User: The target is a response regulator receiver domain-containing protein: MSVQPVALLVEDDALLVLQIEDEFTDAGFEIYSALHGTAAIAEIDSDPTQFFCLVTDIRLGTPIDGWAVARHARLKSPEIIVVYITGDSSAAWKTEGVPDSILLNKPLWPGQLSAVVIDLVNKRNQVA

The starting minibinder is: GVTIEDLGLPLPNVPKSPAVRAWFLELYLAALPQLKAAVAEYAEANGLSEGDHAELERELIAEFRKEMVRHLKRRSERDQRRRARQARRRGQ

Co-folded model of the target and the binder:
């Protein structure tokens, strides 16, 4: 009965991607990653309902940023959990962030991100 | 351009999926310069000689390459599971 929750990580810092993939894998979570917005959009479009959670850095170093990725994800999967990661100001989150999203500030503590995502997934499963 | 085969990794079976190959190559080529920069910062902060810096870098790159093989295998397995799920949904 249990479906393994699958997360999509969108992050242009390649070493951080590797660290987070290891963190999620060690926690028993399935995760896919994309280094930029175009790759993230392609992952979402390939199977829009496959991801229970999107974790995206806001600044991705490309024209398609985390705001755009999250909006696309919600268009294709209205119930997807969205967690933004930011290294700076959260002011834009009020106007650019998708509804009911979570914002986390860098630097992240070891295990912080996976714990937050796992908690959100568990709460969703309890309500469902 | 550079291919997965050009990297000389100890892979018994190189994935054939274009998507997995592209993801891996992009990640590897983006991560390696970052690792080298981090090693250089560490070497400077700790006053390592050129020889000690080079030896540390070589050791950490070797470990990084092992880590990348592990990530590739995991991605291939996840992609295989995804394809299986998609085939079941369409075959229903």
């Amino acid at each position: 009965m249990s479906v393994q929750p699958v997360a999509l990580l969108v992050e242009d810092d390649a070493l951080l991607v590797l660290q987070i993939e290891d963190e999620f894998t060690d926690a028993g979570f399935e995760i896919y990653s994309a280094l930029h917005g175009t790759a993230a959009i392609a992952e979402i479009d390939s199977d829009p309902t496959q991801f229970f959670c999107l974790v995206t850095d806001i600044r991705l170093g490309t024209p398609i940023d985390g705001w755009a990725v999250a909006r696309h994800a919600r268009l294709k999967s209205p119930e997807i959990i969205v967690v933004y990661i930011t290294g700076d100001s959260s002011a834009a989150w009020k106007t650019e962030g998708v509804p009911d999203s979570i914002l986390l500030n860098k630097p992240l503590w070891p295990g912080q991100l996976s714990a937050v995502v796992i908690d959100l997934v568990n709460k969703r499963n309890q309500v469902a | 351009g550079v291919t997965i085969e050009d990297l000389g990794l100890p892979l018994p079976n190189v994935p054939k999926s274009p998507a997995v190959r592209a993801w891996f190559l992009e990640l590897y080529l983006a991560a390696l310069p970052q690792l080298k920069a981090a090693v250089a910062e560490y070497a400077e902060a700790n006053g390592l000689s050129e020889g000690d810096h080079a030896e540390l870098e070589r050791e950490l790159i070797a470990e990084f390459r092992k880590e990348m093989v592990r990530h590739l295998k995991r991605r291939s397995e996840r992609d295989q599971r995804r394809r299986a799920r998609q085939a079941r949904r369409r075959g229903q």

How does it sit on the target?

Reply: The structures, and each change's effect on binding, are computed rather than measured. Two binder helices form the interface. On helix 1, L27 nestles among target A14, V17, L18 and L35, while W23 hydrogen-bonds to target S33. On helix 2, F64, M68 and H71 surround target L18, and a run of arginines meets the acidic target residues E21, D22, E30, E43 and D47.

User: What does A31I do on binder helix 1?

Reply: It is computed to be neutral, so the starting design stays. Alanine only grazes target A14, L15 and L18, whereas isoleucine rests against them. However, binder Q34 loses its hold on target L15, which may cancel the gain.

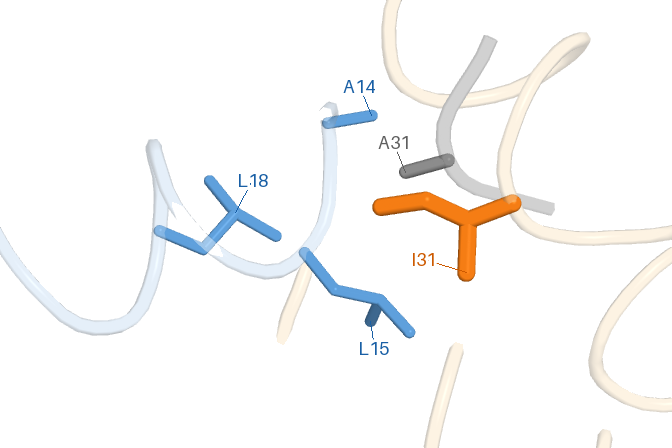
A31I near target A14, L15 and L18, with the old side chain gray, the new one orange and target residues blue. Here and below, any dashes link polar atoms that lie close in one sampled model; the description keeps to bonds found in a majority of the models.

User: What about L27W/F64M, one change on each helix?

Reply: The pair is computed to be unfavorable and is dropped. Tryptophan keeps target A14 and L18 and bonds to the A14 backbone, but gives up V17 and L35. Methionine meets target L15 where phenylalanine met L18. The hydrophobic fit may be poorer, though neither change can be blamed separately.

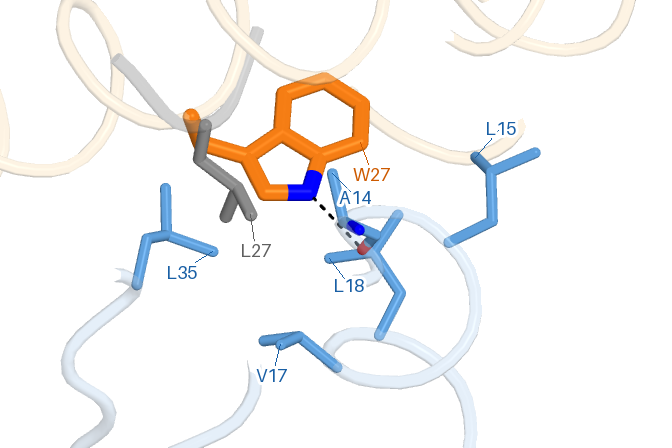
L27W with target A14, L15, V17, L18 and L35.

User: And A30K/L60E, on helices 1 and 2?

Reply: This is computed to be favorable and becomes the best design so far. Lysine brushes target D12, A14 and L35, where alanine brushed only A14. Binder position 60 has no lasting contact either way. Nearby, binder A31 settles against target A14, and binder Q34 trades a hydrogen bond with the target L15 backbone for one with D13. That adjustment may help, but the two changes share the credit.

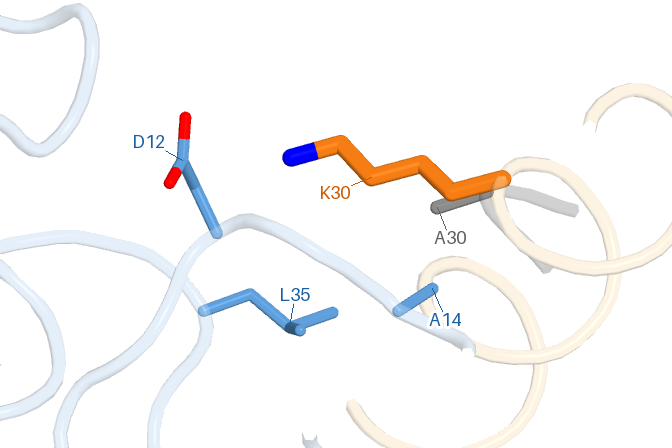
A30K with target D12, A14 and L35.

User: Building on that, how does Q34N/R74H fare?

Reply: It is computed to be unfavorable. The shorter asparagine still touches target L15 but loses glutamine's hydrogen bonds to D13 and the A14 backbone. On helix 2, histidine forfeits arginine's salt bridge to target D22 and scarcely reaches T25. Either loss could matter, and both changes are discarded.

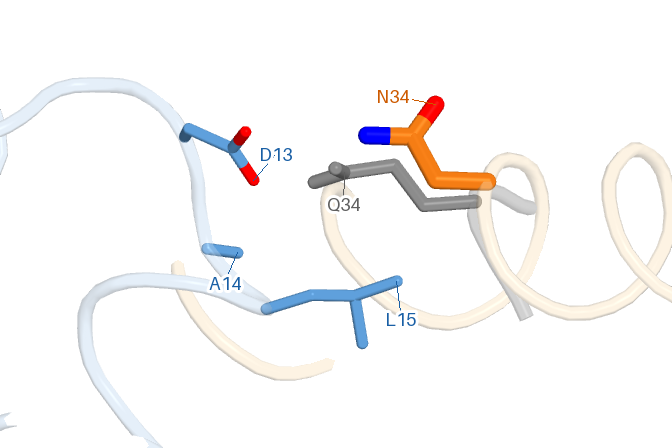
Q34N with target D13, A14 and L15.

User: What happens with Q86K, toward the end of helix 2?

Reply: The computed effect is neutral, so it is not kept. Glutamine skims target D47, while lysine hydrogen-bonds to the target S46 backbone. A bond this peripheral may add little because water competes for it.

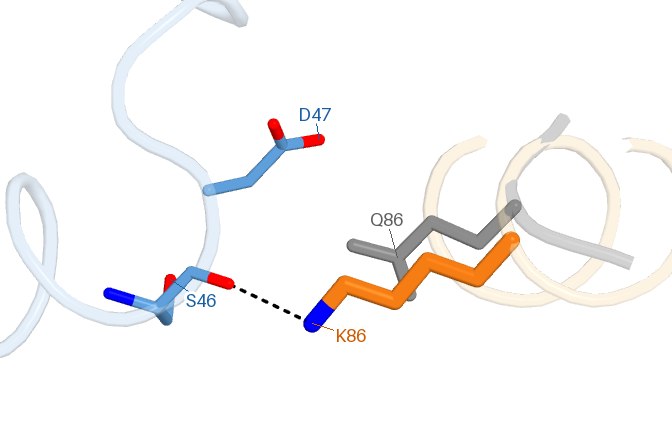
Q86K with target S46 and D47.

User: How about L27F?

Reply: That is computed to be strongly unfavorable, and leucine stays. Phenylalanine touches the same target residues, A14, V17, L18 and L35, but its neighbors suffer. Binder W23 loses a hydrogen bond to target S33, binder A31 leaves target A14, and binder Q34 loses target D13. The larger ring probably disturbs the seating of helix 1.

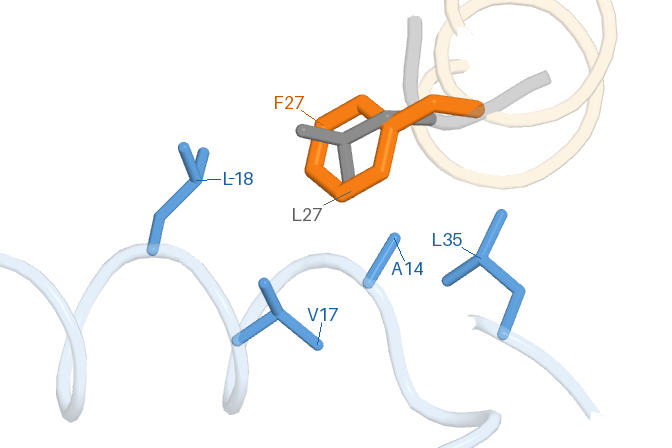
L27F with target A14, V17, L18 and L35.

User: What does A31G/R89E give?

Reply: It comes out computationally level with the best design so far and is left aside. Glycine loosens the contact with target A14, and glutamate, near the binder's tip, abandons the salt bridge to target D47. Binder R85 takes over that bridge and binder K30 bonds to the target D12 backbone, possibly compensating.

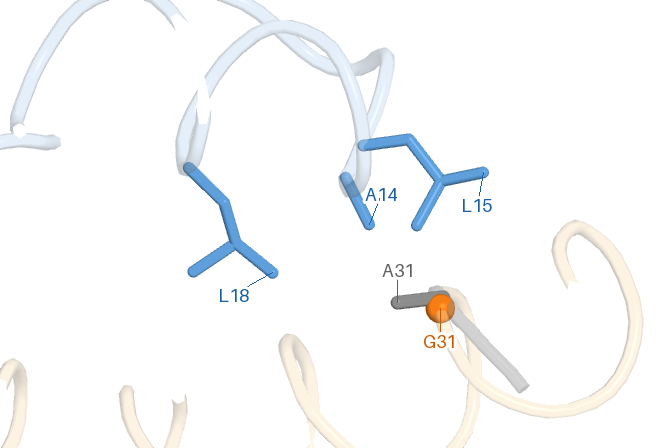
A31G with target A14, L15 and L18.

User: And H71Q/K73E, both on helix 2?

Reply: Together they are computed to be strongly unfavorable and are rejected. Glutamine preserves histidine's contacts with target L18 and E21, but not its hydrogen bond to D22. Binder R74 also loses target D22, and binder R78 loses hydrogen bonds to target I31 and Y32. This polar network seems important. Binder position 73 has no stable contact in either form, but its charge reversal could contribute against so acidic a surface.

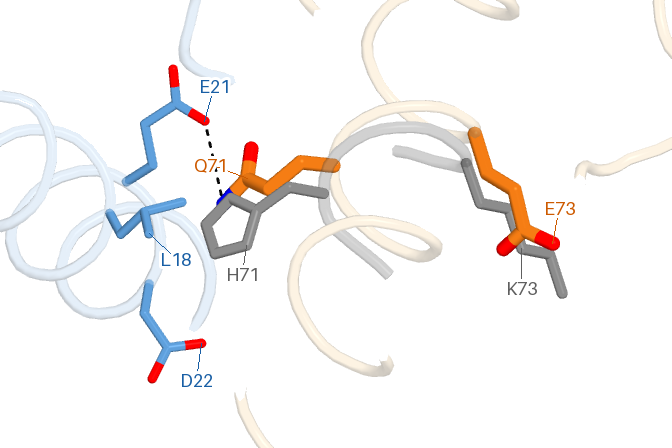
H71Q/K73E with target L18, E21 and D22.

User: What about E67R on the same helix?

Reply: It is computed to be neutral and is not adopted. Glutamate sits near the like charge of target D22. Arginine forms a salt bridge there, leans on target L18 and bonds to its backbone. These contacts look better, so they do not explain the result.

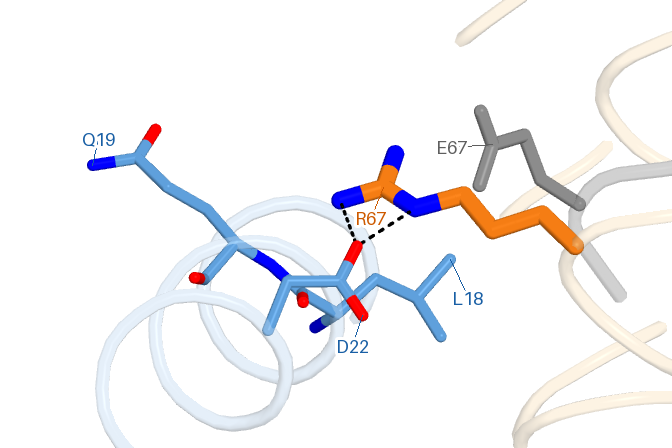
E67R with target L18, Q19 and D22.

User: How does Q34Y do?

Reply: Tyrosine is computed to be unfavorable, so glutamine remains. Like asparagine, it retains target L15 but loses the hydrogen bonds to D13 and the A14 backbone. Binder A31 also slips off target A14. Glutamine plausibly has the reach and amide group to suit this spot.

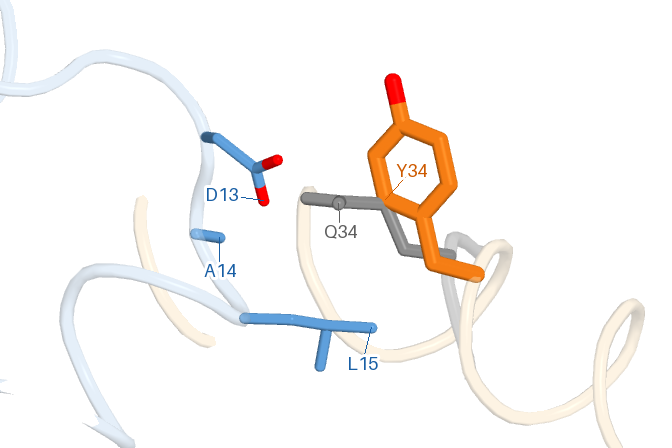
Q34Y with target D13, A14 and L15.

User: And R88M, near the binder's C-terminus?

Reply: Predicted binding is essentially unchanged, and the change is not retained. Neither side chain engages the target consistently, which may explain the tolerance.

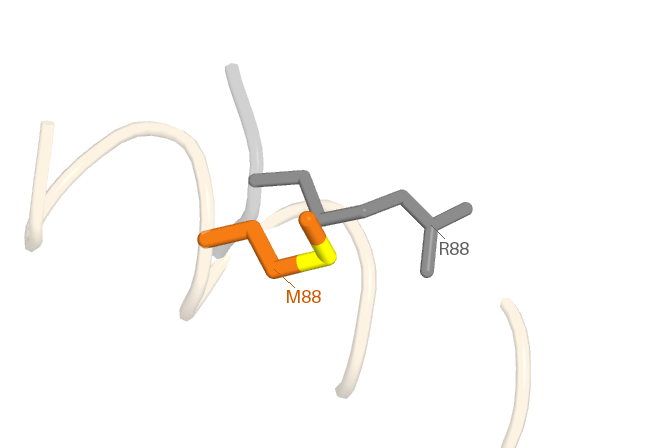
R88M, with the old binder overlaid on the new pose and no target residue near enough to draw.

User: What does R75E do on helix 2?

Reply: This reversal is computed to be strongly unfavorable and is dropped. Arginine bridges to target E43 and hydrogen-bonds to the target S33 backbone, while glutamate holds on to nothing. Beyond erasing those contacts, it probably brings repulsion from the acidic surface.

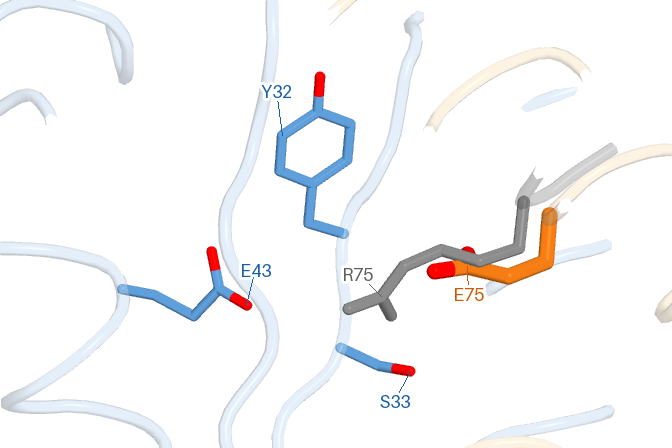
R75E with target Y32, S33 and E43.

User: What if Q86K is paired with another change, as E67D/Q86K?

Reply: The combination is computed to be neutral, leaving the best design so far in place. The shorter aspartate avoids the like-charge encounter with target D22. Lysine again bonds to the target S46 backbone and now lies against D47. Neither position appears to limit predicted binding.

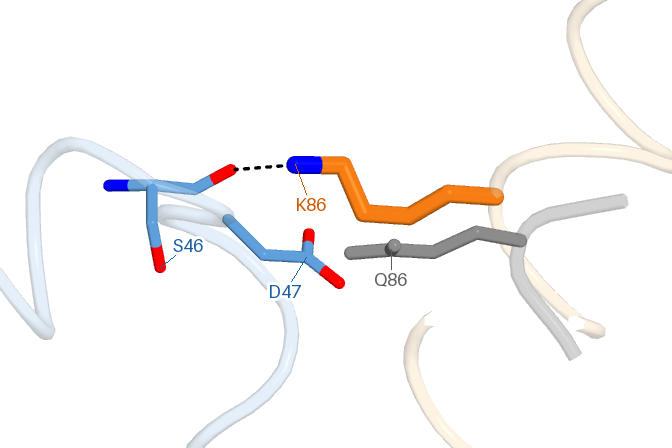
Q86K, from E67D/Q86K, with target S46 and D47.

User: How about R85Y, late in helix 2?

Reply: It is computed to make no real difference and is set aside. Arginine lightly touches target E30, and tyrosine finds no regular partner. Binder R75 also loses its bridge to target E43, suggesting that R75E's penalty involves more than that bridge.

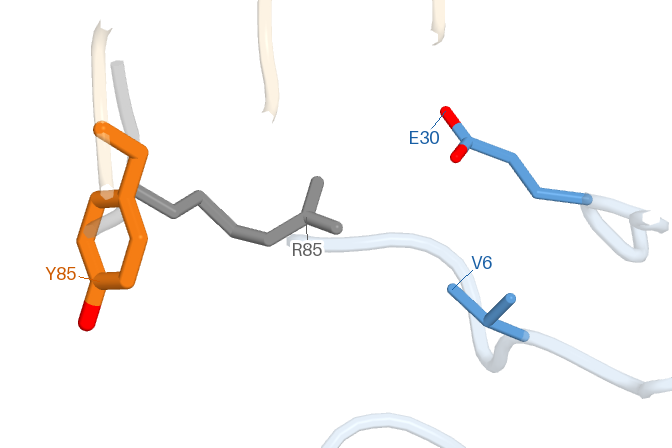
R85Y with target V6 and E30.

User: And Q86N next door?

Reply: This too is computed to be neutral, so glutamine stays. Asparagine gives up the faint contact with target D47, which binder R85 now engages in a salt bridge. As with lysine, the side chain here seems to matter little.

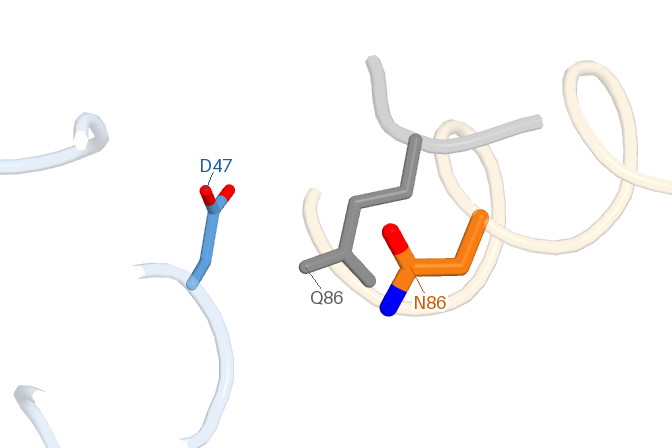
Q86N with target D47.

User: What does R78N do on helix 2?

Reply: It is computed to be favorable and joins A30K/L60E in the best design so far. Asparagine loses arginine's salt bridge to target E21 and its packing against I31, yet still lies against target E30 and Y32 and keeps the backbone-mediated hydrogen bonds with I31 and Y32. Binder R74 gains a hydrogen bond to target T25, and binder R75 settles onto target Y32. A compact side chain may give these arginines more room, though binder R81 loses its bridge to target E30.

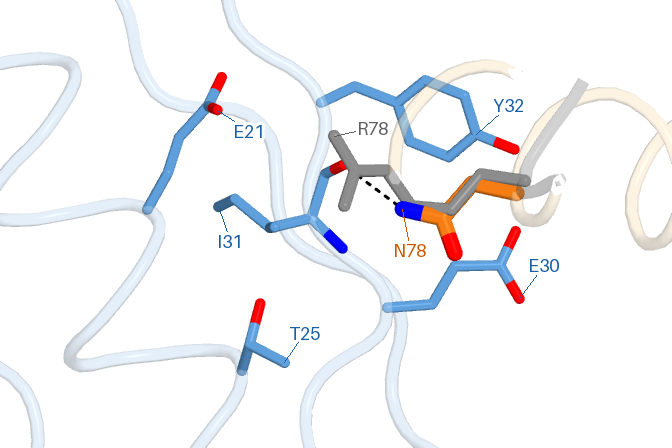
R78N with target E21, T25, E30, I31 and Y32.

User: Which design is best overall?

Reply: The one carrying A30K/L60E/R78N, which is computed to be far more favorable than the start and has a confidently predicted interface.

Its sequence is: GVTIEDLGLPLPNVPKSPAVRAWFLELYLKALPQLKAAVAEYAEANGLSEGDHAELEREEIAEFRKEMVRHLKRRSENDQRRRARQARRRGQ

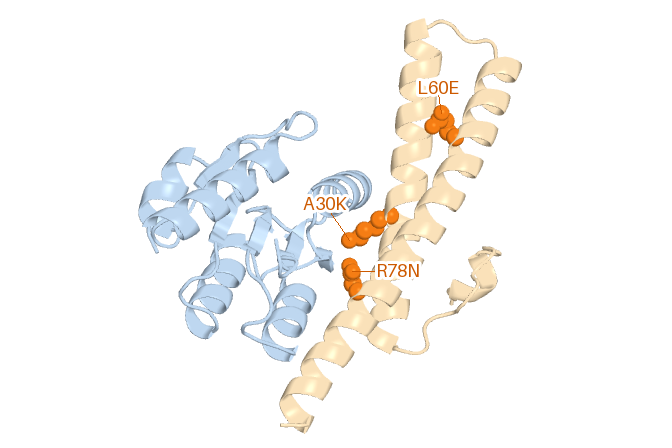
The final complex, with the target pale blue, the binder pale orange and side chains that differ from the start as orange spheres.

User: What does this target want from a binder?

Reply: The predictions favor a close hydrophobic fit beside a polar, largely positive helix. Leucine at binder position 27 suits the patch of target A14, V17, L18 and L35, supported by binder F64 and M68. On either side, binder W23 bonds to target S33, and glutamine at binder position 34 reaches target D13 and A14.

On helix 2, they favor retaining H71 and R74 opposite target E21 and D22, although both are changed only in pairs, and R75 opposite target E43. Binder position 78 does better with a small amide than with arginine, so positive charge is not needed everywhere. Binder K30 and E60 are supported as a pair.

The predictions argue against aromatic rings at binder positions 27 and 34 and against an acid at 75. Binder positions 31, 67, 85, 86, 88 and 89 tolerate the changes tried, and added contacts there bring no clear predicted gain.